The target is acylphosphatase from Rhizobium.

Target sequence: MIRSRQNELRERIAILGDVSSASFVPWIRRHADKLGLSQDFLQAGAERIELEVAGPVELIDMLEMACSLGPIDVWVDEIQRRIVDPISTPKSERHPT

Starting minibinder sequence: SRQERKRERFFELLGEKADRVRERPEDPERYIRALKTAARFFAEEEWYIDAAKKLLELLRSLLEDADESLAALIREAIEEIEELLRRR

Backbone model:
């Protein structure tokens, strides 16, 4: 394999609102899985969920739209997105294949 | 009212993303495929069939301004989503 080119961004997403429903995290996982996004949940509290996702920005856009709806018993007030600094991925760079 | 606010926020976000595709499409094909993927997901969820229909409307509106190659991709996405919605 010569070189893999991926148009990937890694973003931290914070979802704020009444987000304590036990169905919300699985719902987010299903959407991210269908979109092909990698995902890592950092926090899931009553008013705030934080996760990191990685993939094309167009797919992260779609995940944001899905999260704005969520399950019927979830109420999202705000979604914050920021690009995560890639300097914290030294092991990935040591894998040249 | 709260339900209406949730739906309104979704439609606003959809409009913002659609405007981005129209103005500066770095990869318009990937964006169309992403819209199709979202519409398929919502078409399989009973309480979000309206969201799937709204995404279908967006695809139809993008078709009006699309060049020939992009239009073919958009038409294929529309047909696929329409078929899914008929099976409901």
């Amino acid at each position: 394999m010569i070189r893999s080119r991926q148009n990937e961004l890694r973003e931290r997403i914070a979802i704020l609102g009444d987000v304590s429903s036990a169905s919300f995290v699985p719902w987010i996982r299903r959407h991210a899985d269908k979109l092909g996004l990698s995902q890592d949940f950092l926090q899931a509290g009553a008013e705030r969920i934080e996760l990191e996702v990685a993939g094309p920005v167009e797919l992260i856009d779609m995940l944001e739209m899905a999260c704005s709806l969520g399950p019927i018993d979830v109420w999202v007030d705000e979604i914050q997105r920021r690009i995560v600094d890639p300097i914290s991925t030294p092991k990935s760079e040591r894998h040249p294949t | 009212s709260r339900q209406e606010r949730k739906r309104e926020r979704f439609f606003e976000l959809l409009g913002e993303k659609a405007d981005r595709v129209r103005e500066r499409p770095e990869d318009p094909e990937r964006y169309i495929r992403a819209l199709k993927t979202a519409a398929r997901f919502f078409a399989e969820e009973e309480w979000y069939i309206d969201a799937a229909k709204k995404l279908l409307e967006l695809l139809r509106s993008l078709l009006e301004d699309a060049d020939e190659s992009l239009a073919a991709l958009i038409r294929e996405a529309i047909e696929e989503i329409e078929e899914l919605l008929r099976r409901r």

All structures and binding changes here are computed by a model that judges predicted interfaces; none is measured.

## Candidate 1

The starting binder is the first template, the best design so far. How does it fare with methionine in place of Leu14, alanine in place of Glu45 and phenylalanine in place of Tyr48?

Result: Predicted binding is far weaker, with no reliable pose. In the template, Leu14 touches target Met65, Glu45 pairs with target Arg30, and Tyr48 hydrogen-bonds to the backbone of target Leu69 and Gly70. Alanine lacks the charge and phenylalanine the hydroxyl, so either loop replacement could be costly.

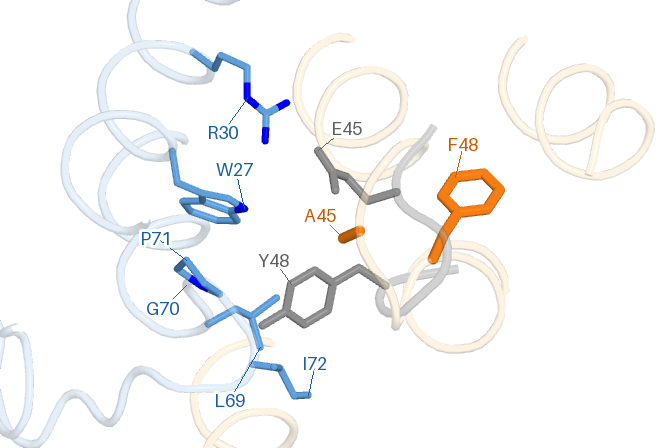
Phe48 and Ala45, laid onto the template's pose near target Arg30, Leu69 and Gly70, with old side chains gray, new ones orange and target residues blue. Dashes in these pictures mark polar contacts in a single prediction; the text follows the consensus of the predictions, so the two can differ.

## Candidate 2

What comes of histidine in place of Gln3 and valine in place of Tyr48?

Result: The modelled interface deteriorates sharply, and its geometry becomes uncertain. Gln3, in the binder's first helix, lies against target Trp75. Valine, like phenylalanine, cannot make Tyr48's hydrogen bonds, a possible shared cause, though neither is tested alone.

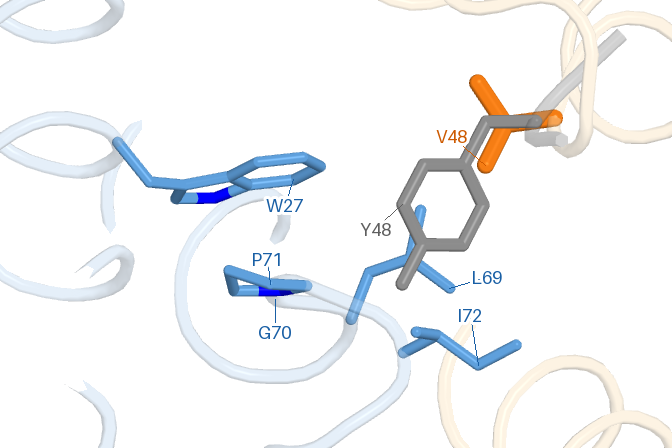
Valine in place of Tyr48, near target Leu69, Gly70 and Ile72.

## Candidate 3

How does the binder respond to lysine in place of Leu35, in its second helix?

Result: Predicted affinity is much lower, and no convincing complex forms. Leu35 rests on target Met62, and this lone replacement probably forces a charge into a hydrophobic contact.

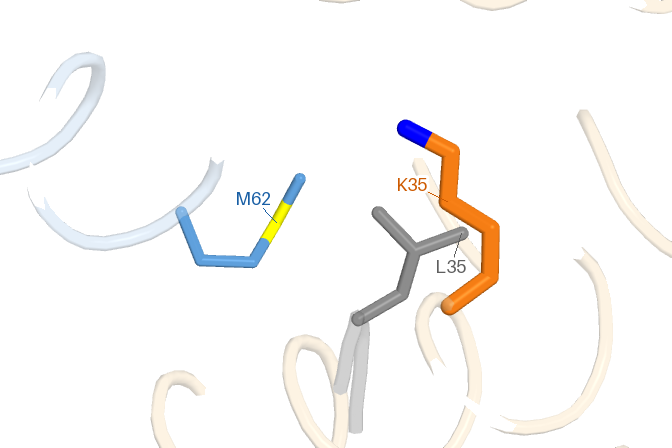
Lysine in place of Leu35, beside target Met62.

## Candidate 4

What about proline in place of Lys6, isoleucine in place of Thr37 and proline in place of Phe42?

Result: This is expected to be a far weaker binder, with no dependable pose. Lys6 hydrogen-bonds to the backbone of target Leu69, Pro71 and Val74. Thr37 touches target Leu35, and Phe42 covers target Ala66 and Leu69. The prolines plausibly both remove contacts and distort their helices.

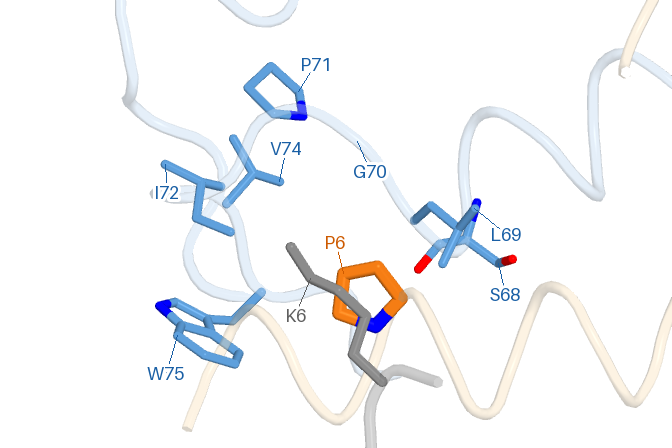
Proline in place of Lys6, laid onto the template's pose near target Leu69, Pro71 and Val74.

## Candidate 5

What happens with arginine in place of Phe42 and tryptophan in place of Glu45?

Result: Predicted binding is much weaker, and the model cannot place the binder with confidence. Arginine brings charge where Phe42 meets nonpolar side chains, while tryptophan cannot keep the salt bridge to target Arg30. Either could be responsible.

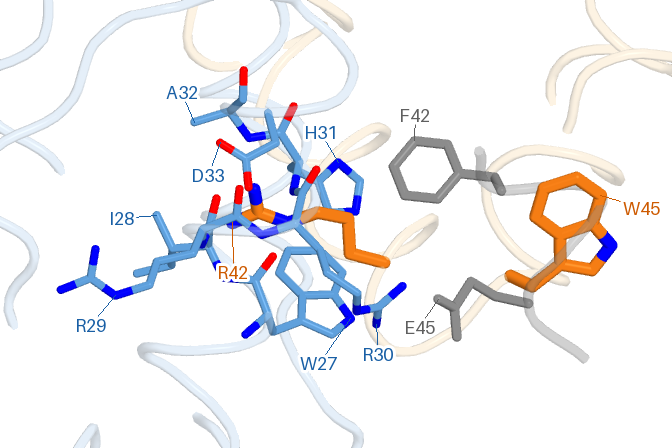
Arg42 and Trp45, laid onto the template's pose near target Trp27 and Arg30.

## Candidate 6

And arginine in place of Phe42 with lysine in place of Glu44?

Result: The modelled interface deteriorates severely, leaving no trustworthy pose. Glu44 only grazes target Lys34, though a lysine here might repel it. Arg42 is common to this candidate and the previous one, which suggests that the position needs a hydrophobic side chain.

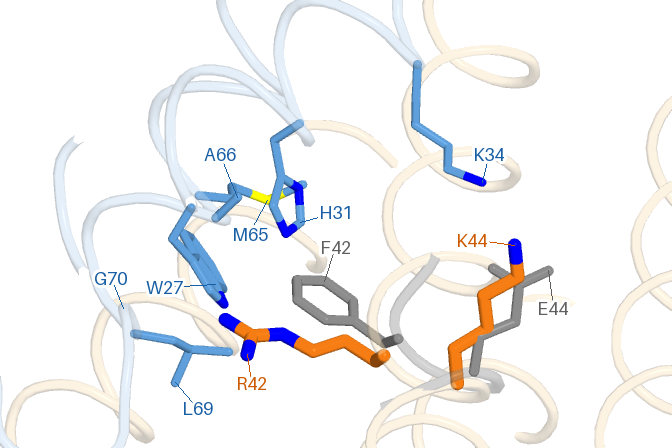
Arg42 and Lys44, laid onto the template's pose near target Lys34, Ala66 and Leu69.

## Candidate 7

What follows from isoleucine in place of Thr37 and aspartate in place of Trp47?

Result: Predicted affinity is higher, and this candidate becomes the template. Ile37 keeps threonine's contact with target Leu35 and adds target Lys34, whose hydrocarbon stem suits a nonpolar neighbour. In the loop, Asp47 settles against target Ile72, which tryptophan only brushed. Either replacement may supply the gain.

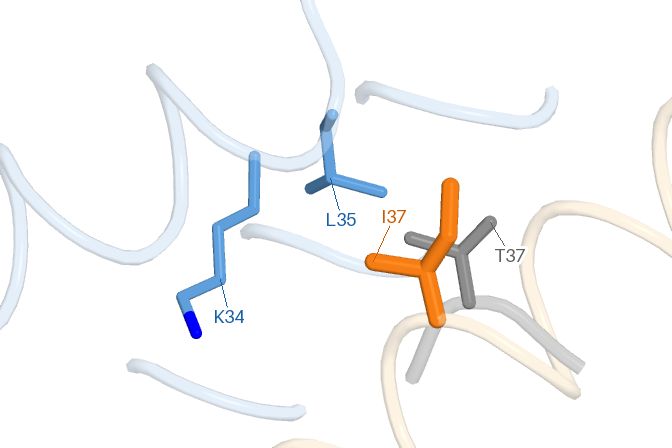
Isoleucine in place of Thr37, beside target Lys34 and Leu35.

## Candidate 8

How does valine in place of Lys6 fare by itself?

Result: Predicted binding is far weaker, with no credible pose. Lysine lies along target Leu69 and Trp75 and hydrogen-bonds to the backbone of target Leu69, Pro71 and Val74. Valine, like proline earlier, has neither the reach nor the amino group, which probably explains the loss.

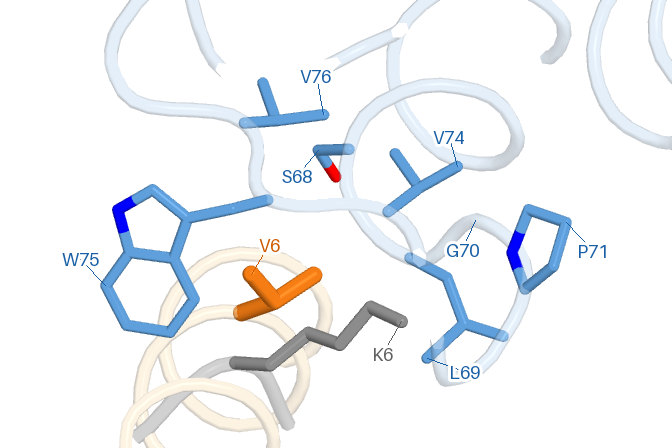
Valine in place of Lys6, near target Leu69, Pro71, Val74 and Trp75.

## Candidate 9

What is the effect of serine in place of Asp27, in a binder loop?

Result: The modelled interface improves, and Ser27 is carried forward. Both residues make only glancing contact with target Glu58, so removing a nearby negative charge may ease repulsion. Elsewhere, the binder's Ala34 and Ala38 gain contacts with target Glu58 and Met62 respectively, while its Arg30 leaves target Pro56 and its Ile37 leaves target Lys34.

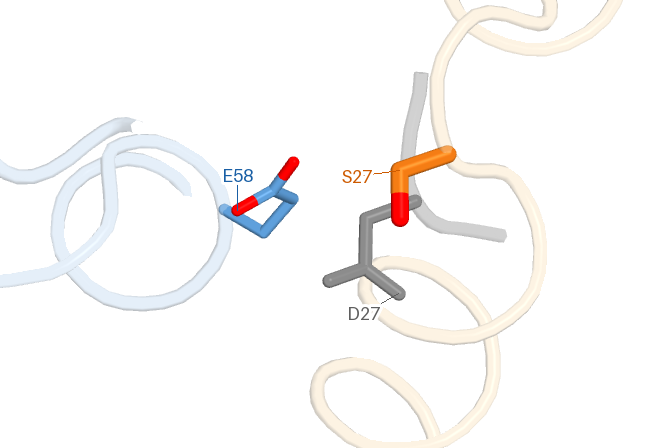
Serine in place of Asp27, near target Glu58.

## Candidate 10

What happens with arginine in place of Leu13 and leucine in place of Phe41?

Result: The candidate is expected to be a much weaker binder. Phe41 spans target Trp27, Arg30, His31 and Lys34, whereas the smaller leucine reaches only target Lys34 and Leu35. Arg13 trades target Glu64 and Met65 for Ser68, and the binder's Gln3, Ile37 and Asp47 also lose contacts. Losing the broad aromatic ring is a plausible cause, but is not isolated.

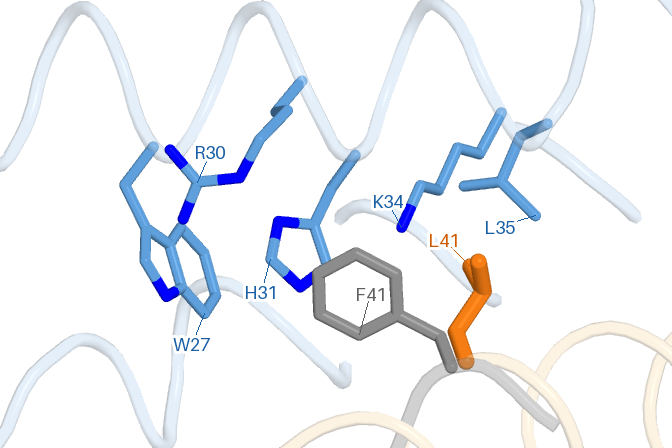
Leucine in place of Phe41, near target Trp27, Arg30, His31, Lys34 and Leu35.

## Candidate 11

What if methionine in place of Leu35 accompanies leucine in place of Phe41?

Result: Predicted affinity is lower. Met35 preserves the contact with target Met62, but Leu41 again misses target Trp27 and Arg30, keeping only His31 and Lys34. That recurring gap points to position 41 as the likelier problem.

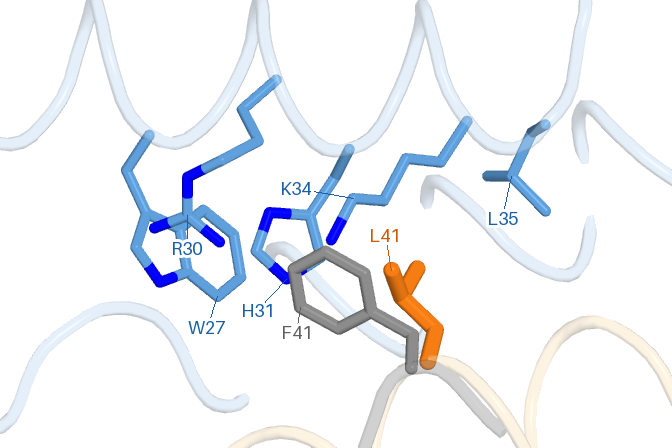
Leucine in place of Phe41, with target Trp27, Arg30, His31 and Lys34.

## Candidate 12

What comes of arginine in place of Ser27, tyrosine in place of Ala38 and isoleucine in place of Asp47?

Result: The modelled interface deteriorates greatly, and no pose is convincing. Ser27 skims target Glu58, Asp47 touches target Ile72, and Ala38 sits against target Met62. A tyrosine may not fit alanine's space, although the other replacements could contribute.

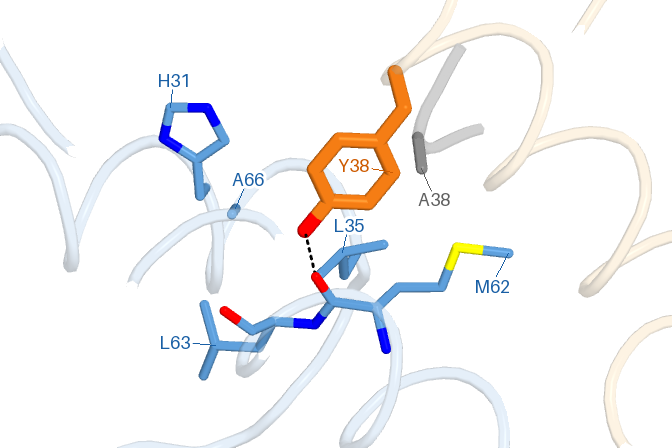
Tyrosine in place of Ala38, near target His31, Leu35 and Met62.

## Candidate 13

How does the first helix take phenylalanine in place of Leu13 and tryptophan in place of Leu14?

Result: Predicted binding is far weaker, and the binder's placement is uncertain. Both leucines lie against target Met65, and Leu13 also meets target Glu64. Two adjacent aromatic rings may crowd this surface.

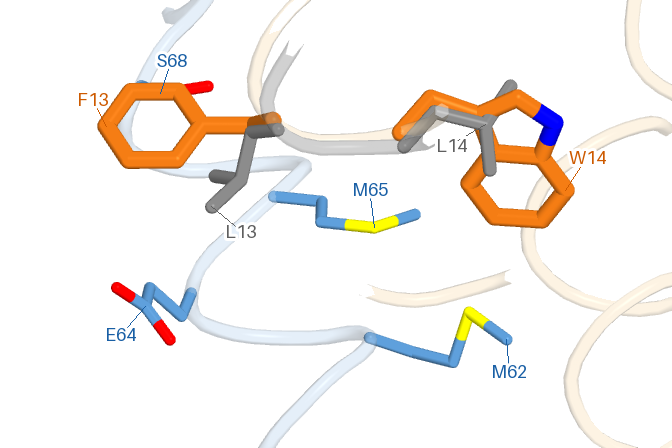
Phe13 and Trp14, near target Met62, Glu64 and Met65.

## Candidate 14

What about methionine in place of Lys17 and methionine in place of Leu35?

Result: This is expected to be a stronger binder, and it becomes the template. Met17 gives up lysine's salt bridges to target Asp61 and Glu64, but keeps touching target Asp61 and Met65 and adds Met62. It also removes a positive charge near target Arg81. Met35 stays on target Met62. Hydrophobic packing may outweigh the lost charge pairs, though neither replacement is tested alone.

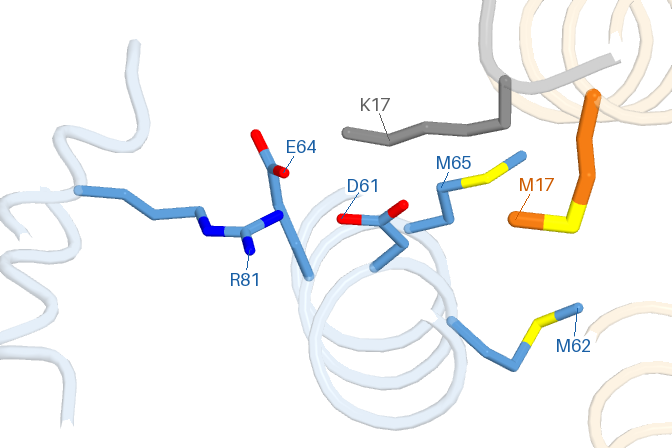
Methionine in place of Lys17, near target Asp61, Met62, Glu64, Met65 and Arg81.

## Candidate 15

What follows from valine in place of Ile37 and methionine in place of Tyr48?

Result: Predicted affinity is much lower. Val37 retains target Lys34 and Leu35. Met48, however, touches only target Leu69, losing tyrosine's contacts with target Gly70, Pro71 and Ile72 and its hydrogen bond to the Gly70 backbone. The binder's Gln3 and Phe42 lose contacts too. As in the first two candidates, removing Tyr48 is a likely cause.

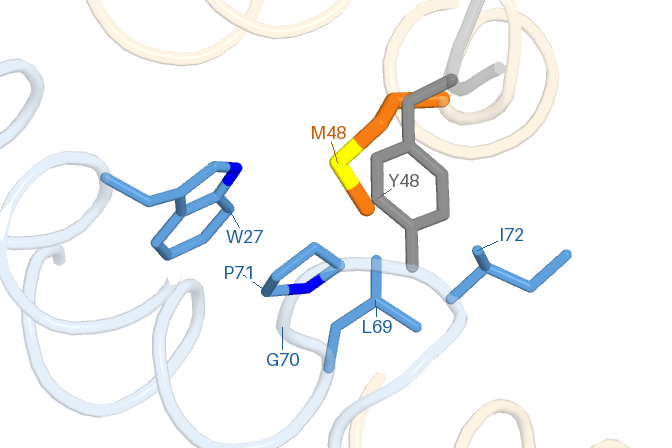
Methionine in place of Tyr48, near target Leu69, Gly70, Pro71 and Ile72.

## Candidate 16

How does the binder fare with leucine in place of Met17 and tryptophan in place of Ala34?

Result: The modelled interface deteriorates badly, with no reliable arrangement of the chains. Ala34 lies against target Leu59 and Met62, probably leaving little room for tryptophan. Branched leucine might also fit target Met62 and Met65 less well than flexible Met17.

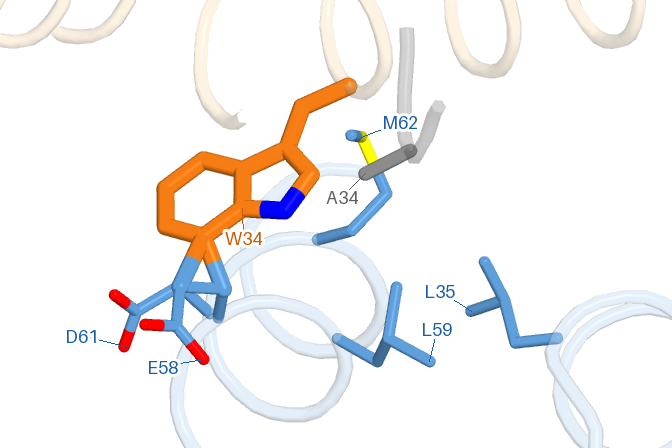
Tryptophan in place of Ala34, near target Leu59 and Met62.

## Candidate 17

What happens with tryptophan in place of Tyr31, glutamate in place of Ile37 and arginine in place of Ala38?

Result: Predicted binding is much weaker, and the model settles on no clear pose. Tyr31 touches target Glu58 and hydrogen-bonds to target Asp61, a bond tryptophan may not reproduce. Glu37 and Arg38 bring charges to contacts with target Leu35 and Met62 respectively. Any of the three could be at fault.

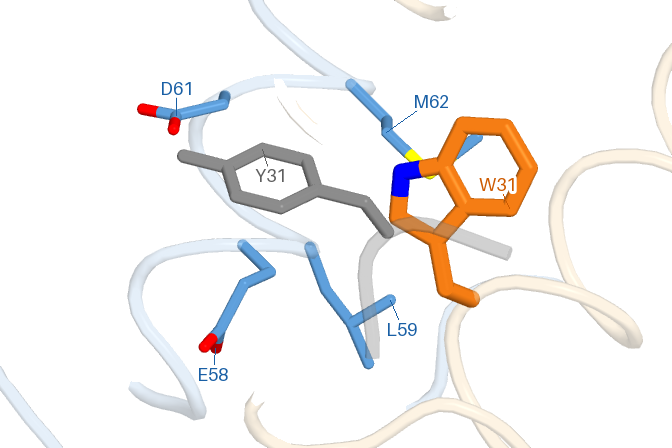
Tryptophan in place of Tyr31, near target Glu58 and Asp61.

## Candidate 18

What comes of arginine in place of Leu13, leucine in place of Arg30 and alanine in place of Leu84?

Result: Predicted affinity is higher, and all three replacements are kept. Arg13 retains leucine's contact with target Met65 and adds a salt bridge to target Glu64 and a hydrogen bond to target Ser68. Leu30 still touches target Glu58 but loses the salt bridge to it and the contact with target Pro56. Position 84, in the fourth helix, has no lasting target contact either way.

Arg13's new bonds may explain the gain, though it is not isolated. It fares differently in candidate 10, which lacks Phe41 and uses an earlier template.

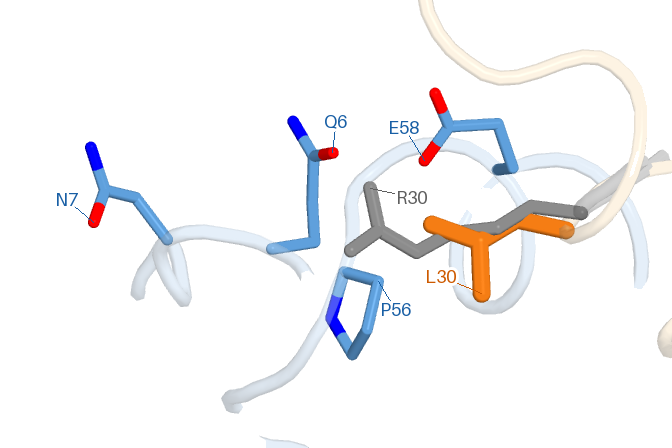
Leucine in place of Arg30, near target Pro56 and Glu58.

## What the predictions favor

Candidate 18 is the best design overall, with a confidently modelled interface and far stronger predicted binding than the start. It carries the replacements Arg13, Met17, Ser27, Leu30, Met35, Ile37, Asp47 and Ala84.

Final sequence: SRQERKRERFFERLGEMADRVRERPESPELYIRAMKIAARFFAEEEDYIDAAKKLLELLRSLLEDADESLAALIREAIEEIEEALRRR

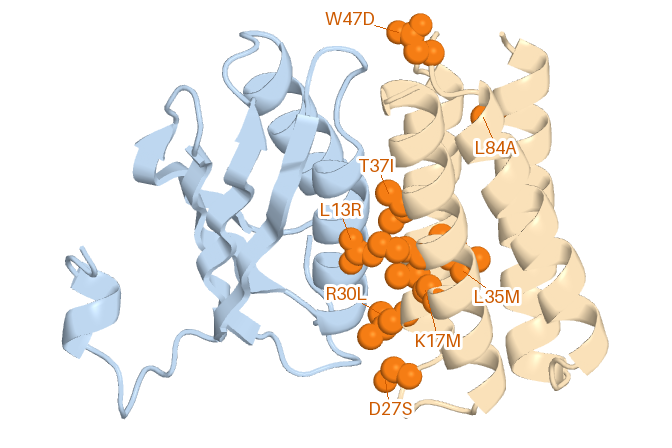
The final complex, with the target pale blue, the binder pale orange and side chains that differ from the start as orange spheres.

The predictions favor hydrophobic cover for target Met62, Met65 and Leu69, supplied by the binder's Phe10, Leu14, Met17, Met35 and Phe42, with small alanines at 34 and 38. They also favor a broad aromatic ring at binder position 41, against target Trp27, Arg30, His31 and Lys34, and a nonpolar side chain at 37, against target Leu35.

The target's backbone from Leu69 to Val74 appears to want hydrogen-bond donors with reach, here Lys6 and Tyr48. Around the hydrophobic patch, the binder's Arg13, Arg20, Glu44 and Glu45 pair with target Glu64, Asp61, Lys34 and Arg30 respectively.

The predictions argue most directly against lysine at binder position 35, valine at 6 and aspartate at 27. Candidates with combined replacements also suggest avoiding helix prolines, bulk at 34 or 38, charge at 42, a smaller side chain at 41 and the loss of Tyr48.